The starting design was a 94-residue helical minibinder, modelled against a bacterial glucosamine--fructose-6-phosphate aminotransferase with its first and third helices resting mainly on the target's strands.

Target: MLTLNKSLESWDTTEFKKVIKAELENLAKGTLPLQQATNQGGIVDDTNISALINHCSENETSMQIKVGIFFNEIVAGCNCDDDPASDNTYCELLVNIDKSSAETTFALI

Starting design: QRELSEEELNERFYEELFEQLLRYYEFYVRNNGGGYGSSSHYSHSRGAARRLRRMMRSRAFQQILQQMQRRYGDFFDQIDEAIDEFIRRVERAQ

Modelled complex:
Amino acid sequence: MLTLNKSLESWDTTEFKKVIKAELENLAKGTLPLQQATNQGGIVDDTNISALINHCSENETSMQIKVGIFFNEIVAGCNCDDDPASDNTYCELLVNIDKSSAETTFALI
Amino acid sequence: QRELSEEELNERFYEELFEQLLRYYEFYVRNNGGGYGSSSHYSHSRGAARRLRRMMRSRAFQQILQQMQRRYGDFFDQIDEAIDEFIRRVERAQ
Repeated sequence: MLTLNKSLESWDTTEFKKVIKAELENLAKGTLPLQQATNQGGIVDDTNISALINHCSENETSMQIKVGIFFNEIVAGCNCDDDPASDNTYCELLVNIDKSSAETTFALI
Repeated sequence: QRELSEEELNERFYEELFEQLLRYYEFYVRNNGGGYGSSSHYSHSRGAARRLRRMMRSRAFQQILQQMQRRYGDFFDQIDEAIDEFIRRVERAQ
């Protein structure tokens, strides 16, 4: 079970976007469902992601945050412009945080 | 109840676009530039425009544009001008 306790604790503060960005960027490798955001058969490189908070909302039991994620996809067989065989990729995730437990889920949008 | 004027929507278009592009640029430098954060000579600062043009060919850039078009379709005619302004700002910050 994954929890974002610091993000939940900061929800009513002006620091929330900064806190949740940091917590998301420090998640263990493979925690975010980024493999579903590739469509080139590449390998996800999530060692240095960047999170962008696009929208926040809440109901009585949970918070819903739309988060943009920048990451790299390592793509075999691509030889574009002498760059490394990686492609910068962006996806948007719906982050749902339960207000009672801080239990957090992710869904690709 | 939200009452957003055309001017306020236009301001949000530019603000959201610039935020996304700035975060992508920071991501790109951190992940593709390797040693960009190390002290380097003027040749690296002159590389910012080339780096930005390379960024604009990436899948991430295309996805940002698609997102902006979905959210701000009425203002999307300004996208090229807005991107040019972003590039000028990054170049001035070198």

On the binder's helix 1, E19, Q20 and R23 lay against target L52, while Y24 and F27 met target F70 and N88. R30 and N31 hydrogen-bonded to a target loop. From helix 3, A60 and I64 also touched target F70, and Q63 and Q67 lay along target Y90. Binder R54, R59 and R71 formed salt bridges with target D83, D87 and E92, respectively.

All structures here were computed, and whether a mutation helped, hurt or preserved binding was likewise decided by calculation, not measurement.

## Round 1: Q63N

Given Q63N, the binder was predicted to bind the target about as well as before. The shorter amide still packed on target Y90 and hydrogen-bonded to its backbone, so either length apparently served. Elsewhere, binder N31 lost its bond to the backbone of target N48, and binder R59 its salt bridge with target D87. The starting sequence remained the working design.

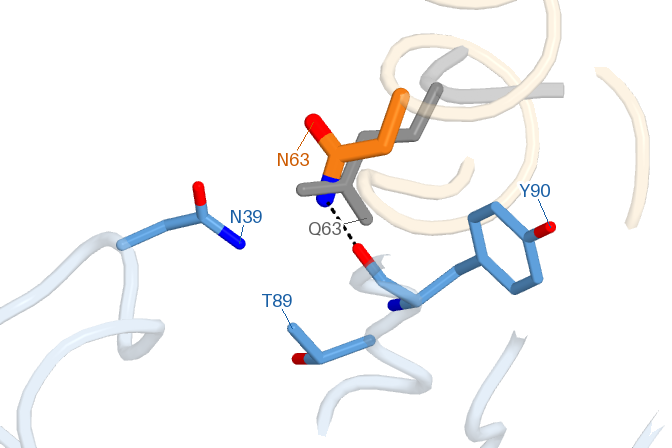
Q63N near target N39, T89 and Y90, with the old side chain in gray, the new one in orange and target residues in blue. These views use one predicted model apiece and draw its polar contacts as dashes; the text goes by what most predictions agree on, which may be fewer bonds.

## Round 2: R92V

R92V was expected to leave the complex essentially unchanged. This binder position, on helix 4, made no lasting contact with the target as arginine or valine. The bond from binder N31 to target N48 again disappeared without evident cost. The mutation was not kept.

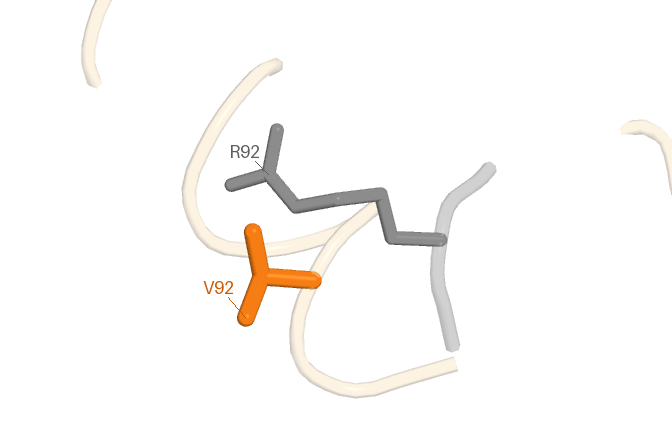
R92V, with no target residue close enough to draw.

## Round 3: R30T

Following R30T, predicted binding was about as strong as before. The binder's arginine had reached the backbone of target I49, whereas the short threonine made no steady contact. That hydrogen bond therefore seemed dispensable, perhaps because water can readily replace such a partner. The working design kept R30.

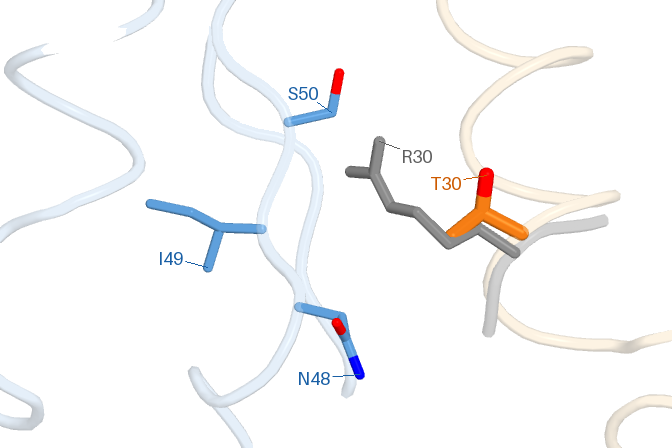
R30T beside target N48, I49 and S50.

## Round 4: R71Q

The binder was altered by R71Q, and its modelled grip stayed much as it was. Glutamine gave up the salt bridge to target E92, and binder Q67 also lost its hydrogen bond to target Y90. Surface ion pairs often gain little over being solvated separately, which may explain the tolerance. R71 was retained.

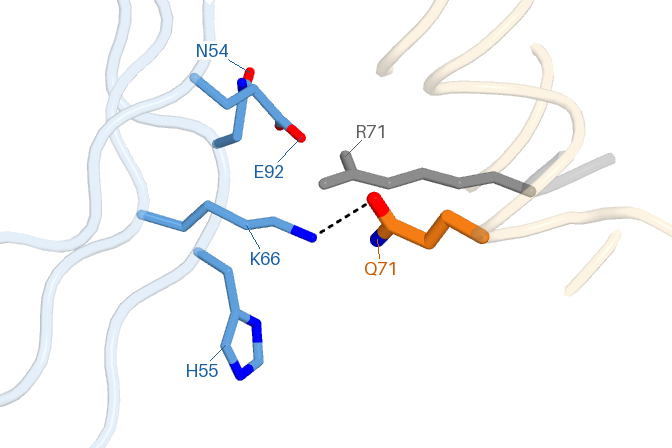
R71Q near target N54, H55, K66 and E92.

## Round 5: I64R

With I64R, the binder was predicted to bind worse. The isoleucine on helix 3 had packed against target F70, while the arginine variant could not be placed on the target with confidence. A plausible reading is that a long, charged side chain suited this hydrophobic contact poorly. I64 stayed.

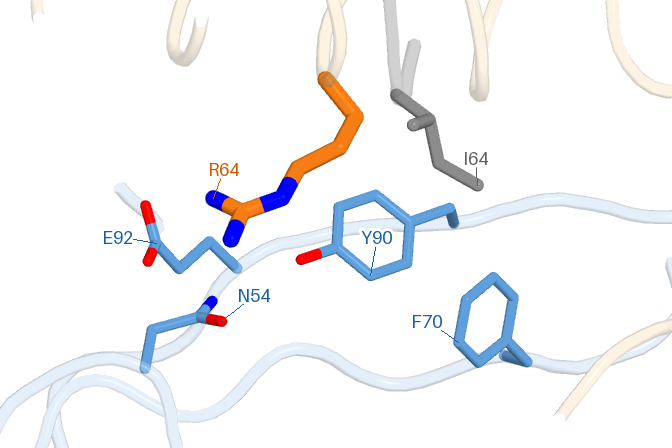
I64R near target N54, F70, Y90 and E92, with the variant laid onto the earlier design's pose.

## Round 6: F27I/R30A

F27I/R30A was expected to weaken the complex. Binder F27 had covered target I49, S50, F70, F71 and N88, and R30 had bonded to the I49 backbone, but the double mutant had no dependable binding pose. Since threonine had been tolerated at position 30, losing the aromatic ring was the likelier cause, though neither mutation was tested alone. The pair was discarded.

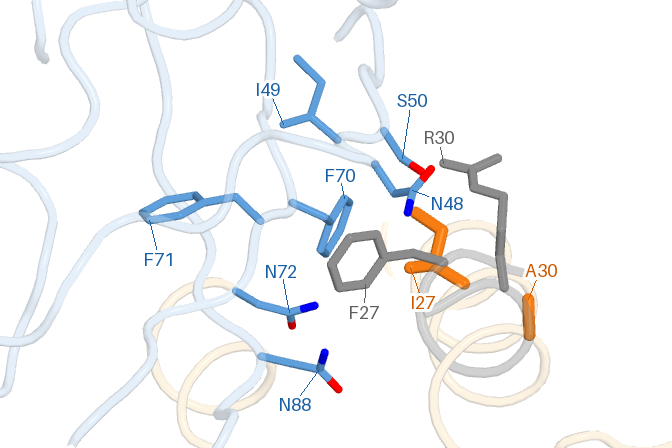
F27I/R30A near target N48, I49, S50, F70, F71, N72 and N88.

## Round 7: R57K

After R57K, the computed binding strength was roughly the same. The swap preserved a positive charge on the binder's helix 2, where neither side chain engaged the target consistently. The working design was left alone.

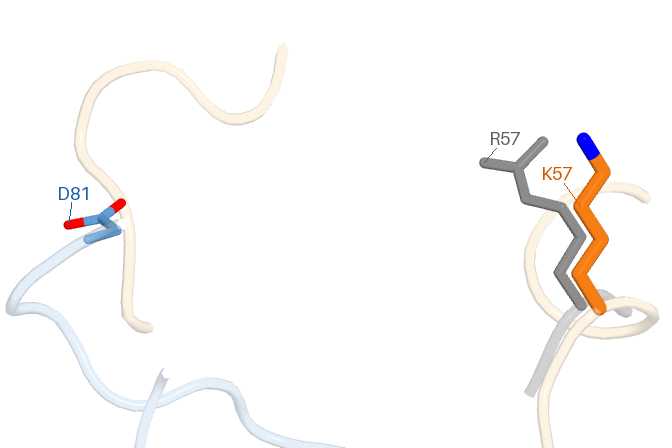
R57K with target D81 nearby.

## Round 8: S58T

S58T was introduced, and the binder's predicted grip tightened. Both serine and threonine only grazed target N88 from the loop before helix 3. Farther away, binder N31 switched its hydrogen bond from the backbone of target N48 to target N72. The added methyl group may have steadied the loop, but the local contacts did not explain the gain. S58T entered the working design.

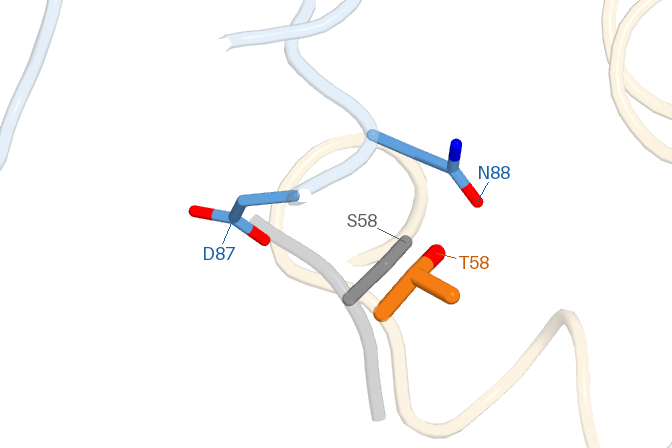
S58T beside target D87 and N88.

## Round 9: F27Q

Given F27Q, the binder was predicted to bind far worse. A flexible, polar amide replaced the ring that had lain against target F70, F71 and their neighbours, and no reliable pose emerged. This single mutation isolated binder position 27 and suggested that the patch needed a broad nonpolar partner. F27 stayed.

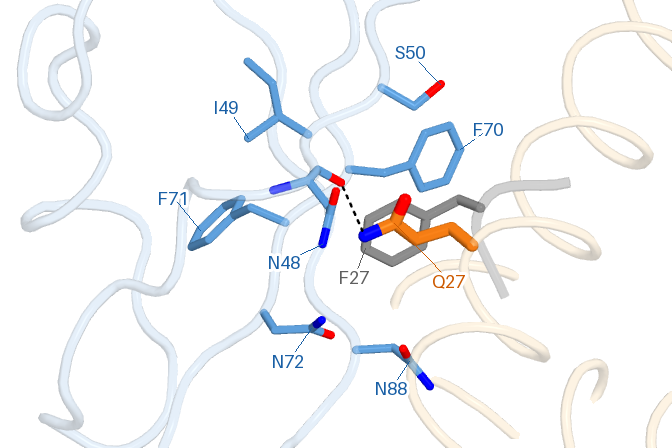
F27Q near target I49, S50, F70, F71 and N88.

## Round 10: F27I/R71Y

F27I/R71Y was expected to weaken the complex greatly. It removed both the binder's ring on target F70 and F71 and its salt bridge to target E92, and the variant's placement was uncertain. The earlier tolerance of R71Q pointed toward F27I, since branched isoleucine cannot offer a flat aromatic face, but tyrosine at position 71 could have added its own penalty. Neither mutation was kept.

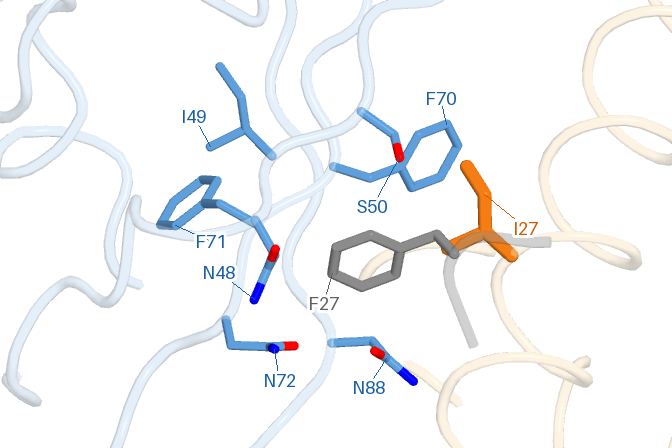
The F27I mutation near target I49, S50, F70, F71 and N88.

## Round 11: N31E

Following N31E, the binder was predicted to bind more strongly. Like asparagine, glutamate hydrogen-bonded to target N72. Binder R30 gained packing against target N48, while binder Q67 lost a hydrogen bond to target E92. A carboxylate is a good acceptor for an amide, but these small shifts left the reason for the gain unclear. N31E joined S58T in the working design.

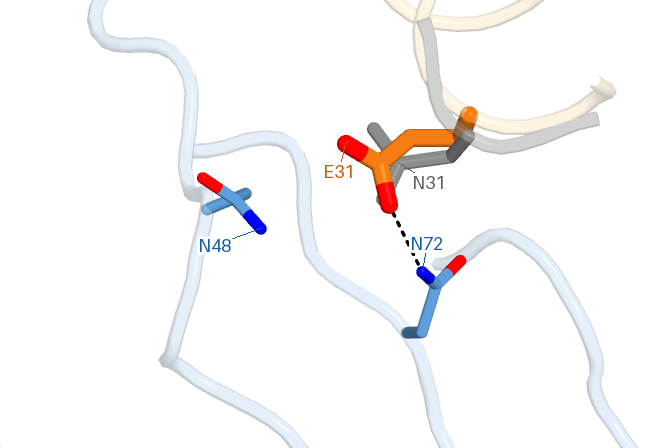
N31E beside target N48 and N72.

## Round 12: E31T

The binder was altered by E31T, and its computed grip was largely preserved. Threonine lost the bond to target N72, merely brushing it, N48 and N88. Binder R30 traded its backbone bond at target N48 for another hydrogen bond to that residue, and binder N32 bonded to target N88 as F27 lost contact there. Neighbours may have compensated, so neither the negative charge nor the N72 bond appeared essential. E31 remained.

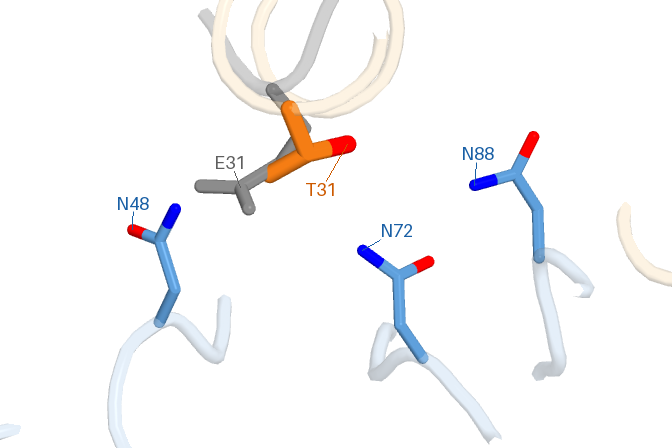
E31T near target N48, N72 and N88.

## Round 13: R23E

With R23E, the binder was predicted to bind better. Arginine had only packed on target L52, and in the starting model had sat near the similarly charged target K21. Glutamate kept the L52 contact, formed a salt bridge with K21, hydrogen-bonded to target S50 and reached target F70, on which binder A60 also packed again. These gains apparently outweighed the nearby negative charge of target E25. R23E was carried forward.

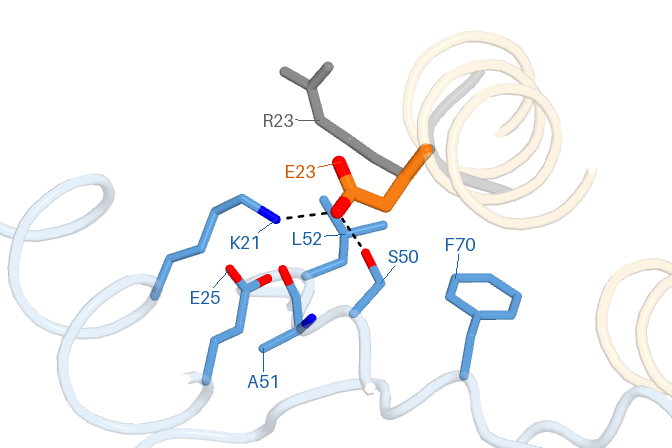
R23E among target K21, E25, S50, L52 and F70.

## Round 14: F27M

F27M was expected to weaken the complex severely. Methionine still touched target F70 but lost S50, F71 and N88. Binder R30 also let go of target N48, and A60 of target F70. New contacts from binder E31 to target N88 and from I64 to target Y90 did not make up for this. As with isoleucine, hydrophobicity alone seemed insufficient without the ring's breadth and rigidity. F27 was retained.

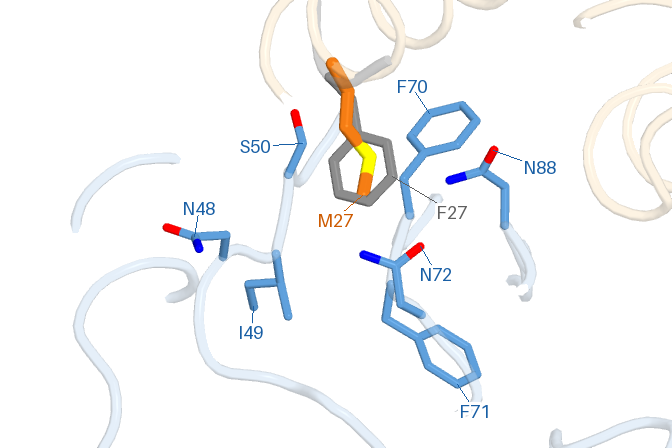
F27M near target S50, F70, F71 and N88.

## Round 15: Y36F

After Y36F, modelled binding was about as strong as before. The mutation removed a hydroxyl from a binder loop residue that had no persistent target contact in either form. It was not adopted.

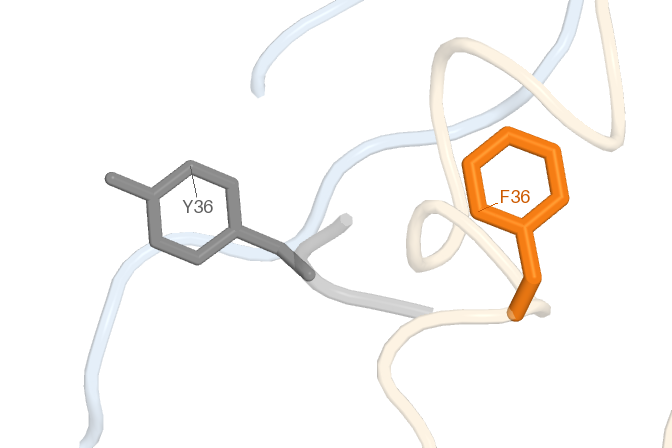
Y36F, with the old binder laid onto the new pose and no target residue close enough to draw.

## Round 16: F18R/Q67H

The binder received F18R/Q67H, and its predicted grip tightened. Position 18 on helix 1 had no regular target contact before or after. On helix 3, histidine kept glutamine's packing on target Y90 but not its hydrogen bond. Binder Q20 gained hydrogen bonds to target N54 and Y90, and R71 to the N54 backbone, while F27 lost contact with target N88. The histidine ring may have suited Y90, but the two mutations were never separated, so neither could take the credit. Both were kept.

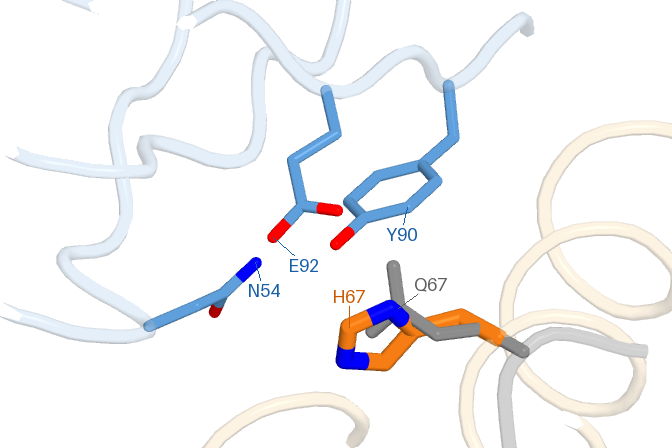
The Q67H mutation beside target N54, Y90 and E92.

## The final design and the target's preferences

The best design overall carried F18R/R23E/N31E/S58T/Q67H. It was predicted to bind far better than the start, with a confidently modelled interface.

Final design: QRELSEEELNERFYEELREQLLEYYEFYVRENGGGYGSSSHYSHSRGAARRLRRMMRTRAFQQILQHMQRRYGDFFDQIDEAIDEFIRRVERAQ

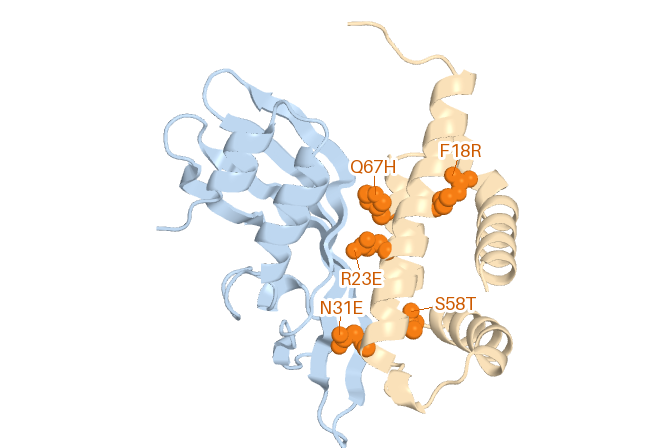
The whole final complex, with the target pale blue, the binder pale orange and side chains that differ from the start as orange spheres.

The predictions favored a nonpolar core around target F70 and F71, with phenylalanine at binder position 27 and a hydrophobe such as isoleucine at 64. Binder Y24 and A60 also packed on F70 and hydrogen-bonded to target N88, although neither was varied.

Around that core, they favored glutamate over arginine at binder position 23, facing target K21 and S50, and threonine over serine at 58. Position 31 accepted glutamate or threonine. Along target Y90, either amide served at binder position 63, and histidine at 67 was favored in combination with R18. The polar contacts of binder R30 and R71 looked optional, and the substitutions tried at 36, 57 and 92 made little difference.

The changes to avoid, by these predictions, were arginine at binder position 64 and, above all, replacing the ring of F27 with a polar or aliphatic side chain.